Biochemist: The site on the UPF0102 protein Thein_0643, from Thermodesulfobacteriota, mixes greasy side chains with lysines and arginines. How does a binder cover the former while accommodating the charges? We start from a 76-residue helical minibinder.

The target sequence is: MGSFAEELACRYFKLKGYKVLAQNWRTRYGEIDLIVKRKDTLVFVEVKARQSLRKGTPEEALTPSKQKKLLTLAKLYLQQEKIKPKKVRFDLVAVDFSEKKPQLRHYQGVIEDDY

The starting binder is: SEEARRALKEAQDEVDAEFYEEIRRRREAGELGDEEKEKLEQEVFVRAFERFEEVAGPEEMDAFVEEYRELLRRQQ

Predicted starting complex, target first:
Amino acid sequence: MGSFAEELACRYFKLKGYKVLAQNWRTRYGEIDLIVKRKDTLVFVEVKARQSLRKGTPEEALTPSKQKKLLTLAKLYLQQEKIKPKKVRFDLVAVDFSEKKPQLRHYQGVIEDDY
Amino acid sequence: SEEARRALKEAQDEVDAEFYEEIRRRREAGELGDEEKEKLEQEVFVRAFERFEEVAGPEEMDAFVEEYRELLRRQQ
């Protein structure tokens, strides 16, 4: 079962007109939470759920090690699916359950485009 | 709970329908820019929980959120 935060993120991207290509795409080397596409842009999405009153930052959610892993997994996905998109983007979605009303924050392009 | 998840899904569907109707109205009036559309899209997430709270009440909303906080704590 994908997490509730991943379900919310998936719904959010569908609302924005993205097509969902994969949820919880797994390999022996790791996993990508969500892969979506709109027009000529393919987006690899990391989803984080927070319950802490401490603010999370994009840098805390995507360490350099995690960014490198996600880039490697993205390359593997593109090779396996034989997809050559014109633009690739890496996004972070944080779903915050620490306040009375859950909030969603969408950080676009959190990793540089060049691979 | 399953009842709470079902109620939230109904609220989400209602808010989505209202969003698409609002987009349609603004487009027909020539009053919709890309930036404004994106802002509305982001607001739908919060509105769904607001609608759920309106229907189920603040106590039920609080219990729903706490259930998910507990779930997150267990998953670490």
């Amino acid at each position: 079962m994908g997490s509730f935060a991943e379900e919310l993120a998936c719904r959010y991207f569908k609302l924005k007109g993205y097509k969902v290509l994969a949820q919880n795409w797994r390999t022996r080397y790791g996993e990508i939470d969500l892969i979506v596409k709109r027009k000529d842009t393919l987006v690899f999405v990391e989803v984080k759920a927070r319950q802490s009153l401490r603010k999370g930052t994009p840098e805390e959610a995507l360490t350099p090690s995690k960014q490198k892993k996600l880039l490697t997994l993205a390359k593997l996905y593109l090779q396996q699916e034989k997809i050559k998109p014109k633009k690739v983007r890496f996004d972070l979605v944080a779903v915050d359950f620490s306040e009375k009303k859950p909030q969603l924050r969408h950080y676009q392009g959190v990793i540089e485009d060049d691979y | 709970s399953e009842e709470a998840r079902r109620a939230l899904k109904e609220a989400q569907d209602e808010v989505d329908a209202e969003f698409y109707e609002e987009i349609r109205r603004r487009r027909e009036a020539g009053e919709l820019g890309d930036e404004e559309k994106e802002k509305l899209e982001q607001e739908v997430f919060v509105r769904a929980f607001e609608r759920f709270e309106e229907v189920a009440g603040p106590e039920e909303m609080d219990a729903f959120v706490e259930e998910y906080r507990e779930l997150l704590r267990r998953q670490q």

Structural biologist: Every structure and binding effect here is computed by a predictive model, not measured. Each variant is compared with the parent sequence, meaning the best design so far. Residues belong to the binder unless I assign them to the target.

Biochemist: What does R69→H do in helix 3?

Structural biologist: It ranks lower. R69 lies against target F97 and hydrogen-bonds to the backbone of target F97, S98 and E99. The variant has no reliable placement, but histidine is probably too short to reach that loop as arginine does.

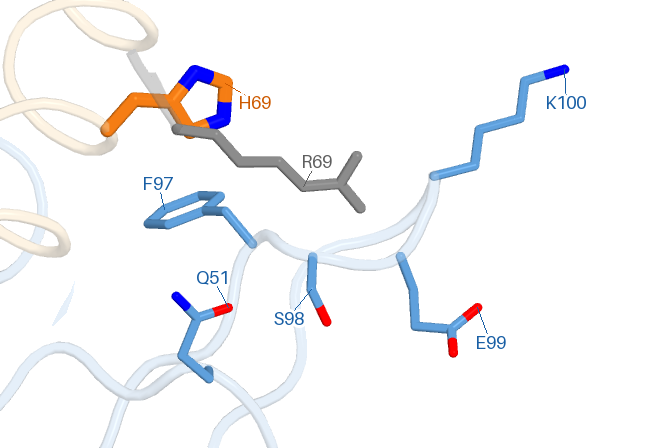
R69→H beside target F97, S98 and E99, with the old side chain gray, the new one orange and target residues blue. The close-ups each come from a single predicted structure, whose polar contacts are dashed; the text follows the consensus of the predictions, so the two can differ.

Biochemist: And Q12→E in helix 1?

Structural biologist: Predicted binding is weaker. Q12 rests on target R11 and hydrogen-bonds to its backbone, whereas the variant's position is uncertain. An acid near arginine sounds attractive, but glutamate cannot donate a hydrogen bond, which may matter more here.

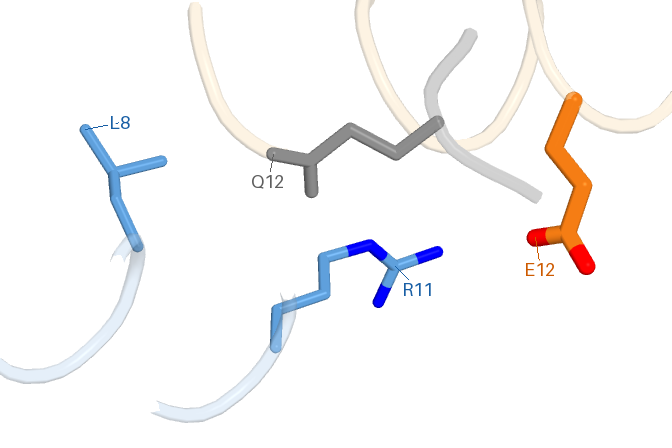
Q12→E overlaid on the parent's pose, near target L8 and R11.

Biochemist: How does V46→L fare in helix 2?

Structural biologist: The calculation disfavors it. V46 only grazes target P102, and the variant cannot be placed with confidence. So marginal a contact doesn't explain the result.

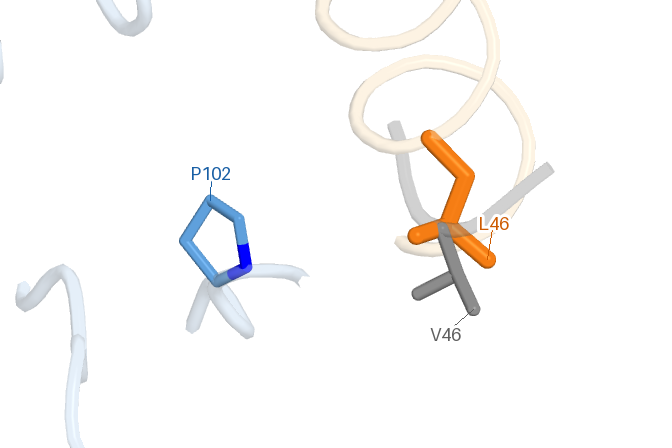
V46→L next to target P102.

Biochemist: Suppose F19→W, M61→S, D62→T and L72→V come together.

Structural biologist: That variant ranks lower. In the parent sequence, F19 covers target L15, M61 meets target K101, D62 brushes target K100, and L72 sits against target A49, Q51 and F97. Several nonpolar surfaces change shape at once and no dependable complex emerges, so I cannot blame one swap.

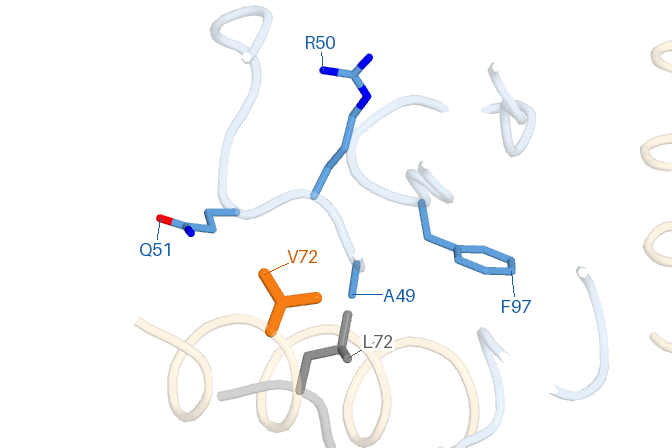
L72→V among target A49, R50, Q51 and F97.

Biochemist: What about Y68→W in helix 3?

Structural biologist: It is expected to be a weaker binder. Y68 nestles against target F4 and F97. Tryptophan's double ring may be too bulky there, although the variant's geometry is too uncertain to show it.

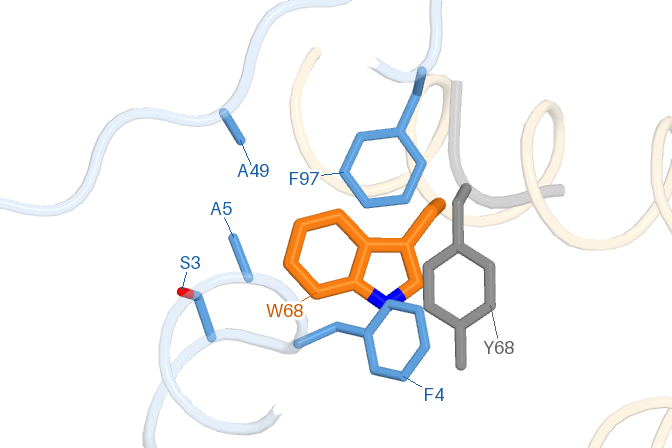
Y68→W overlaid on the parent's pose, beside target F4 and F97.

Biochemist: Does K9→R in helix 1 change anything?

Structural biologist: It ranks higher and becomes the parent sequence. K9 puts a positive charge close to target R11, while R9 lightly touches target E7 and R11. Arginine's more diffuse charge may suit that mixed patch, though such faint contacts are thin evidence.

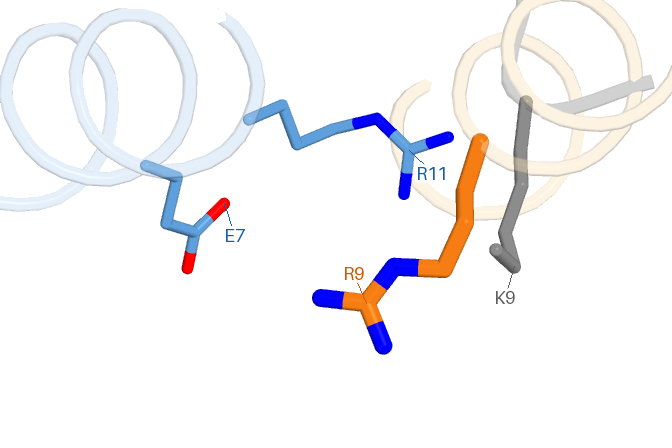
K9→R near target E7 and R11.

Biochemist: What happens with F45→L, M61→Q, L72→M and Q75→V?

Structural biologist: Predicted binding is much weaker, and the binder has no convincing placement. In the parent sequence, F45 spans target L8, P102, Q103 and L104, Q75 touches target M1, and M61 and L72 hold their original contacts. Losing the broad ring could be costly, but its effect isn't isolated here.

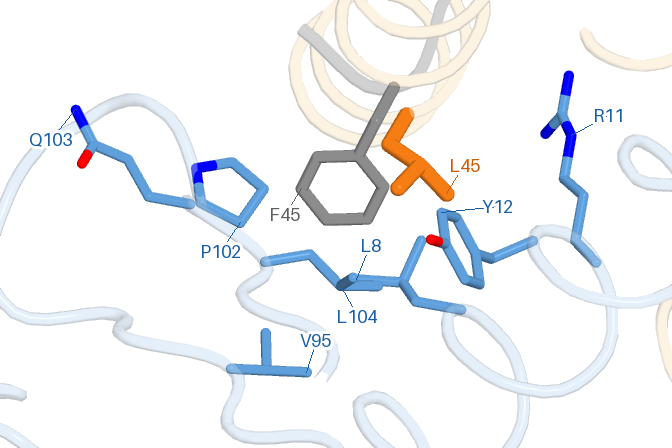
F45→L amid target L8, V95, P102, Q103 and L104.

Biochemist: And E38→A, F45→V, E50→S and R73→H?

Structural biologist: That set ranks far lower. E38 skims target K16, E50 leans on target K101, and R73 meets target Q51, but their replacements' contacts are unclear. Shrinking F45 and removing acids near target lysines are both plausible costs.

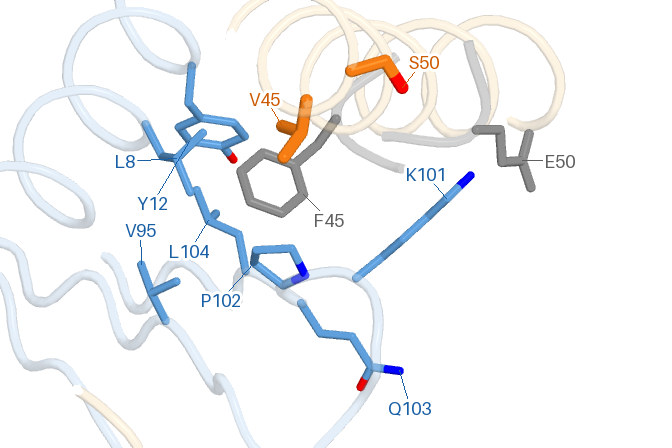
F45→V and E50→S near target L8, K101, P102 and L104.

Biochemist: Take E41→Y and Q42→E in helix 2, with M61→Y and Y68→L in helix 3.

Structural biologist: The calculation favors this variant, and all four swaps carry forward. Y41 gives up E41's salt bridge to target K16 but keeps touching target L15 and K16 and adds target Y12. E38 now pairs with that lysine and hydrogen-bonds to target Q108. Where Q42 hardly reaches target Y12, E42 forms a salt bridge with target R105 and a hydrogen bond to the backbone of target H106.

Y61 trades methionine's contact with target K101 for a bond to the backbone of target K100. L68 stays against target F4 and F97, without tyrosine's bond to the backbone of target M1. Some other contacts go, including R5's salt bridge to target E7. The new polar pairings may outweigh the losses, but no single swap earns the credit.

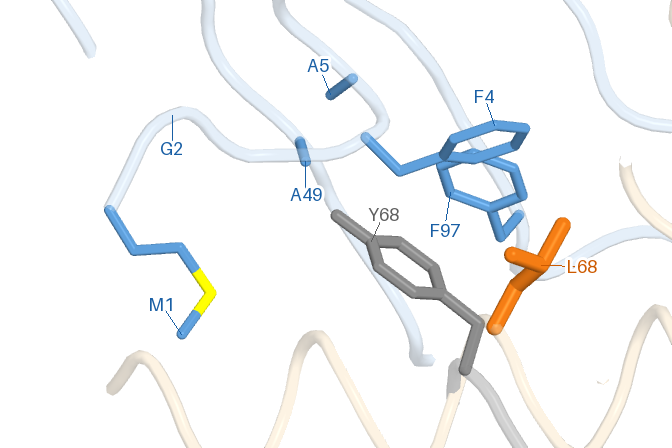
Y68→L beside target M1, F4 and F97.

Biochemist: How about D62→P, F64→E, L68→S and L72→F, all in helix 3?

Structural biologist: They are strongly disfavored, with no trustworthy complex. F64 and L68 cover target F4, L68 and L72 meet target F97, and D62 just reaches target K100. Glutamate and serine probably spoil that greasy face, and proline may distort the helix.

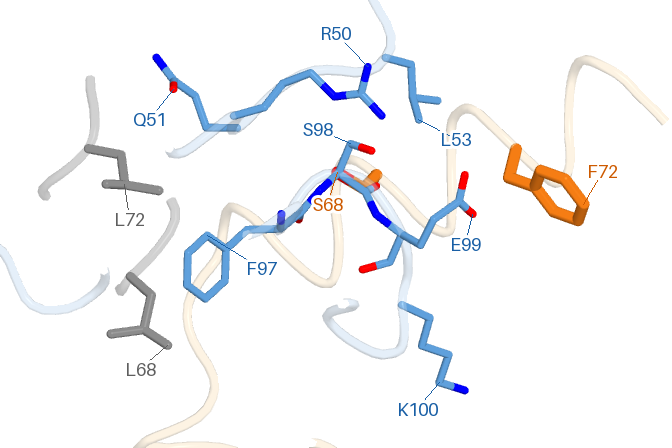
L72→F and L68→S overlaid on the parent's pose, near target R50, Q51 and F97.

Biochemist: What of R9→M, Q12→I, E50→D and E53→I?

Structural biologist: This is expected to be a much weaker binder. In the parent sequence, Q12 hydrogen-bonds to target R11, R9 grazes it, and E50 and E53 form salt bridges with target K101. The variant's placement is unresolved, but isoleucine can make neither polar interaction and aspartate has less reach, so several losses may add up.

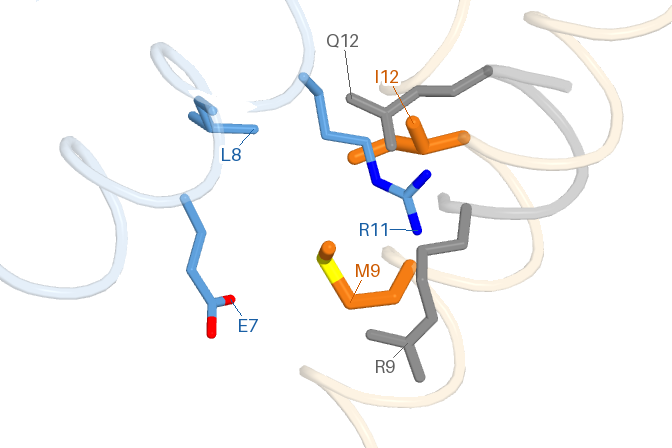
R9→M and Q12→I near target E7, L8 and R11.

Biochemist: And L8→I in the binder's first helix?

Structural biologist: It ranks lower. Both side chains touch target F4, so the contacts offer no explanation. Isoleucine branches closer to the backbone and may suit the helix less well.

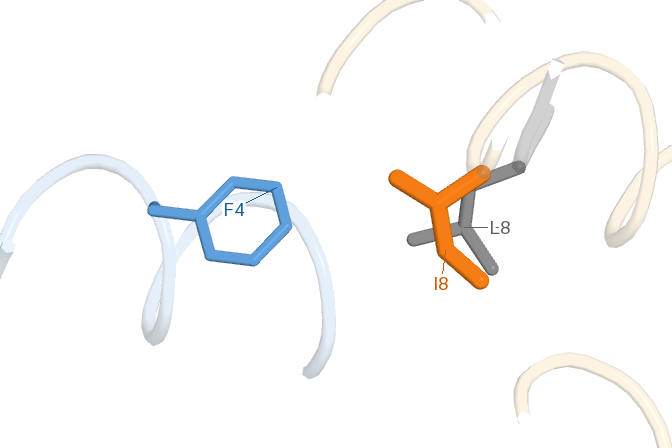
Binder L8→I beside target F4.

Biochemist: What does R5→K do in the same helix?

Structural biologist: The ranking is essentially unchanged, so R5 stays. R5 has no steady partner here, whereas K5 touches target F4, and R73 gains a hydrogen bond to target Q51. Those additions bring no clear predicted benefit.

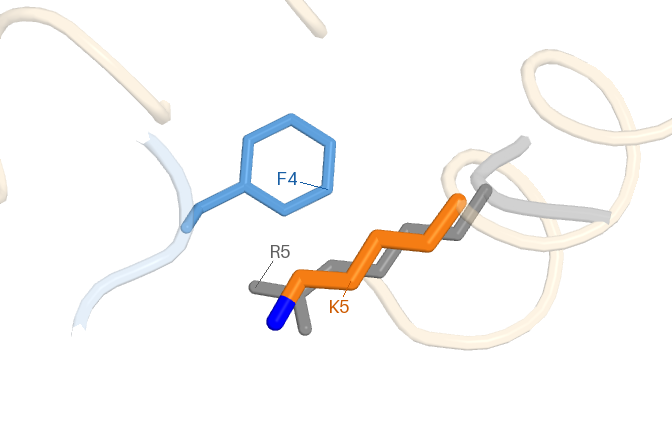
R5→K near target F4.

Biochemist: Farther along that helix, what about D16→N?

Structural biologist: Predicted binding is stronger, and N16 joins the parent sequence. It loses aspartate's salt bridge to target R11 while staying against target L15. R9 now settles against target R11, and L68 and L71 reach target M1. A neutral amide may let the surrounding surfaces fit better, repaying the lost charge pair.

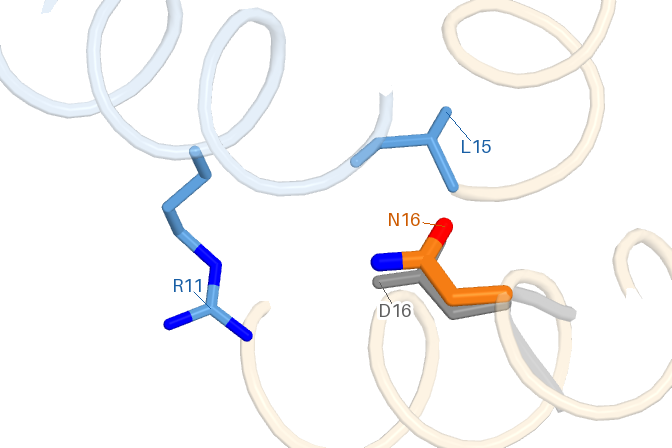
D16→N beside target R11 and L15.

Biochemist: Consider F19→Y, Y20→R, E60→A and L72→A.

Structural biologist: Together they rank higher, and all are kept. Y19 loses phenylalanine's contact with target L15. R20 only skims target K14 and L15, where Y20 lies against the latter and bonds to its backbone. Position 60 has no steady partner either way, and A72 retains target A49 and R50 but releases target M1 and Q51.

Meanwhile, Q12 shifts its hydrogen bond from target R11 to the backbone of target L8. The binder may be reseating a little, but contacts are mostly lost and don't readily explain the gain.

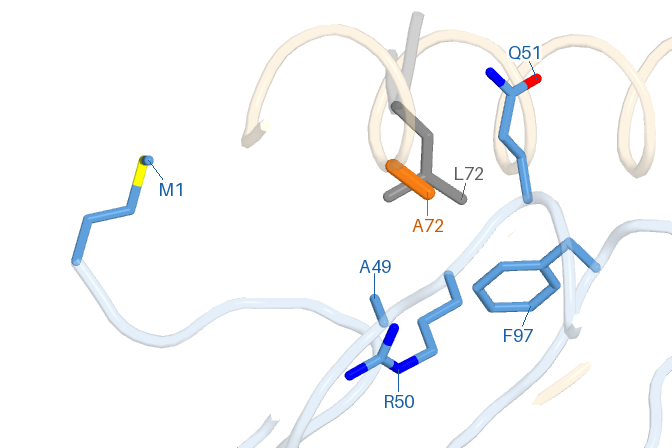
L72→A among target M1, A49, R50 and Q51.

Biochemist: How does R5→K behave in this parent sequence?

Structural biologist: It ranks about level and isn't adopted. Either side chain rests on target F4, suggesting that their carbon stems serve equally well. N16 loses a hydrogen bond it now makes to the backbone of target R11, without evident cost.

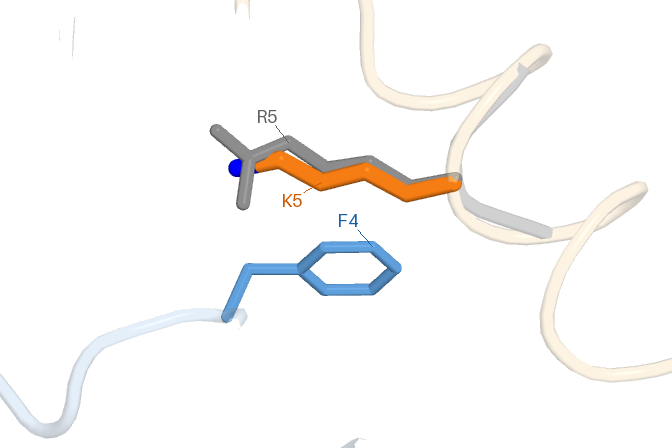
R5→K alongside target F4.

Biochemist: What about N16→I, Y61→D, A72→Y and R73→Q?

Structural biologist: The calculation disfavors them heavily, leaving the binder's position in doubt. N16 and Y61 bond to the backbone of target R11 and K100, respectively, and neither replacement side chain can donate a hydrogen bond. Tyrosine might also crowd A72's spot against target A49 and R50, next to R73's contact with target Q51. These effects can't be separated.

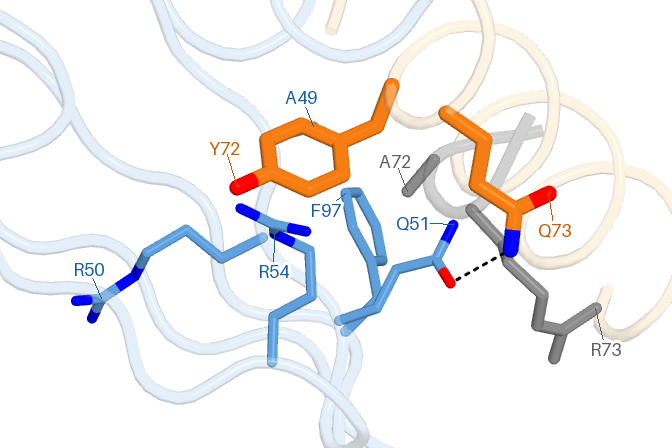
A72→Y and R73→Q near target A49, R50 and Q51.

Biochemist: And F45→M alone, in helix 2?

Structural biologist: Predicted binding weakens. M45 keeps the ring's contacts with target L8, V95, Q103 and L104 but misses target P102. Q12 and N16 also lose their bonds to the target backbone. A flexible chain probably seats the binder less well than a flat, rigid ring.

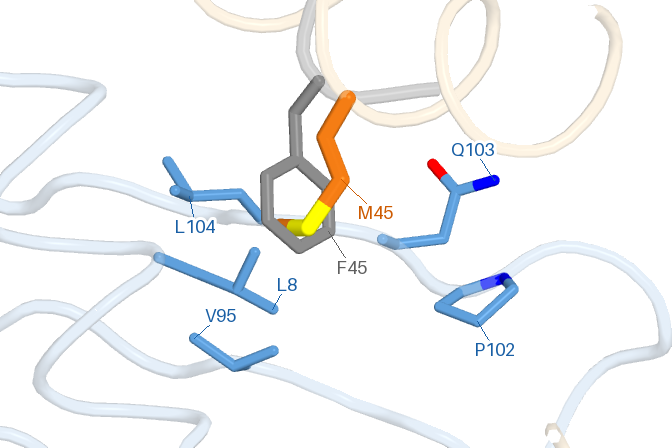
F45→M amid target L8, V95, P102, Q103 and L104.

Biochemist: What does F45→L do by itself?

Structural biologist: It ranks lower, so F45 stays. Leucine reaches target L8, Q103 and L104 but loses target V95 and P102, and the same Q12 and N16 bonds disappear. Being hydrophobic seems insufficient here without phenylalanine's breadth.

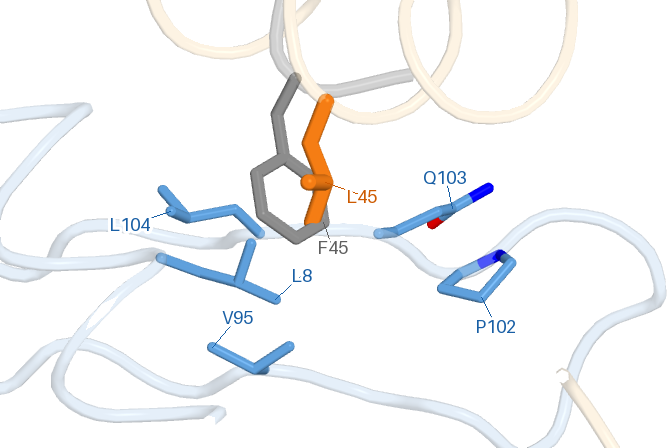
F45→L beside target L8, V95, P102, Q103 and L104.

Biochemist: Which design is best overall?

Structural biologist: The one carrying K9→R, D16→N, F19→Y, Y20→R, E41→Y, Q42→E, E60→A, M61→Y, Y68→L and L72→A. It ranks far higher than the start, and its interface is predicted with confidence.

Its sequence is: SEEARRALREAQDEVNAEYREEIRRRREAGELGDEEKEKLYEEVFVRAFERFEEVAGPEAYDAFVEELRELARRQQ

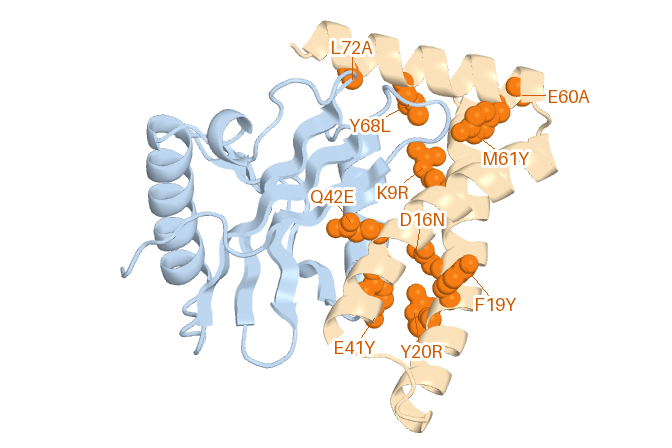
The whole final complex, with the target pale blue, the binder pale orange and side chains that differ from the start as orange spheres.

Biochemist: So what does this target want from a binder?

Structural biologist: The predictions favor a closely fitted nonpolar center. Phenylalanine at 45 bridges target L8 and the surface formed by target V95, P102, Q103 and L104. Binder L8, F64 and L68 cover target F4, while Y41 and V44 cover target L15.

Around that center, they favor side chains that hydrogen-bond to the target backbone, namely neutral amides at 12 and 16 and arginine at 69, along with arginine at 9 beside target E7. Acids meet the basic rim: D13 pairs with target R11, E38 with target K16, E42 with target R105, E50 with target K101 and D62 with target K100. Support for Y41, E42, Y61, L68 and the small A72 comes only from grouped swaps.

The predictions argue against smaller or more flexible side chains at 45, tryptophan at 68, histidine at 69 and glutamate at 12, and less directly against polar residues at 64 together with 68. Even isoleucine at 8 and leucine at 46 are disfavored, so shape appears to matter as well as chemical class.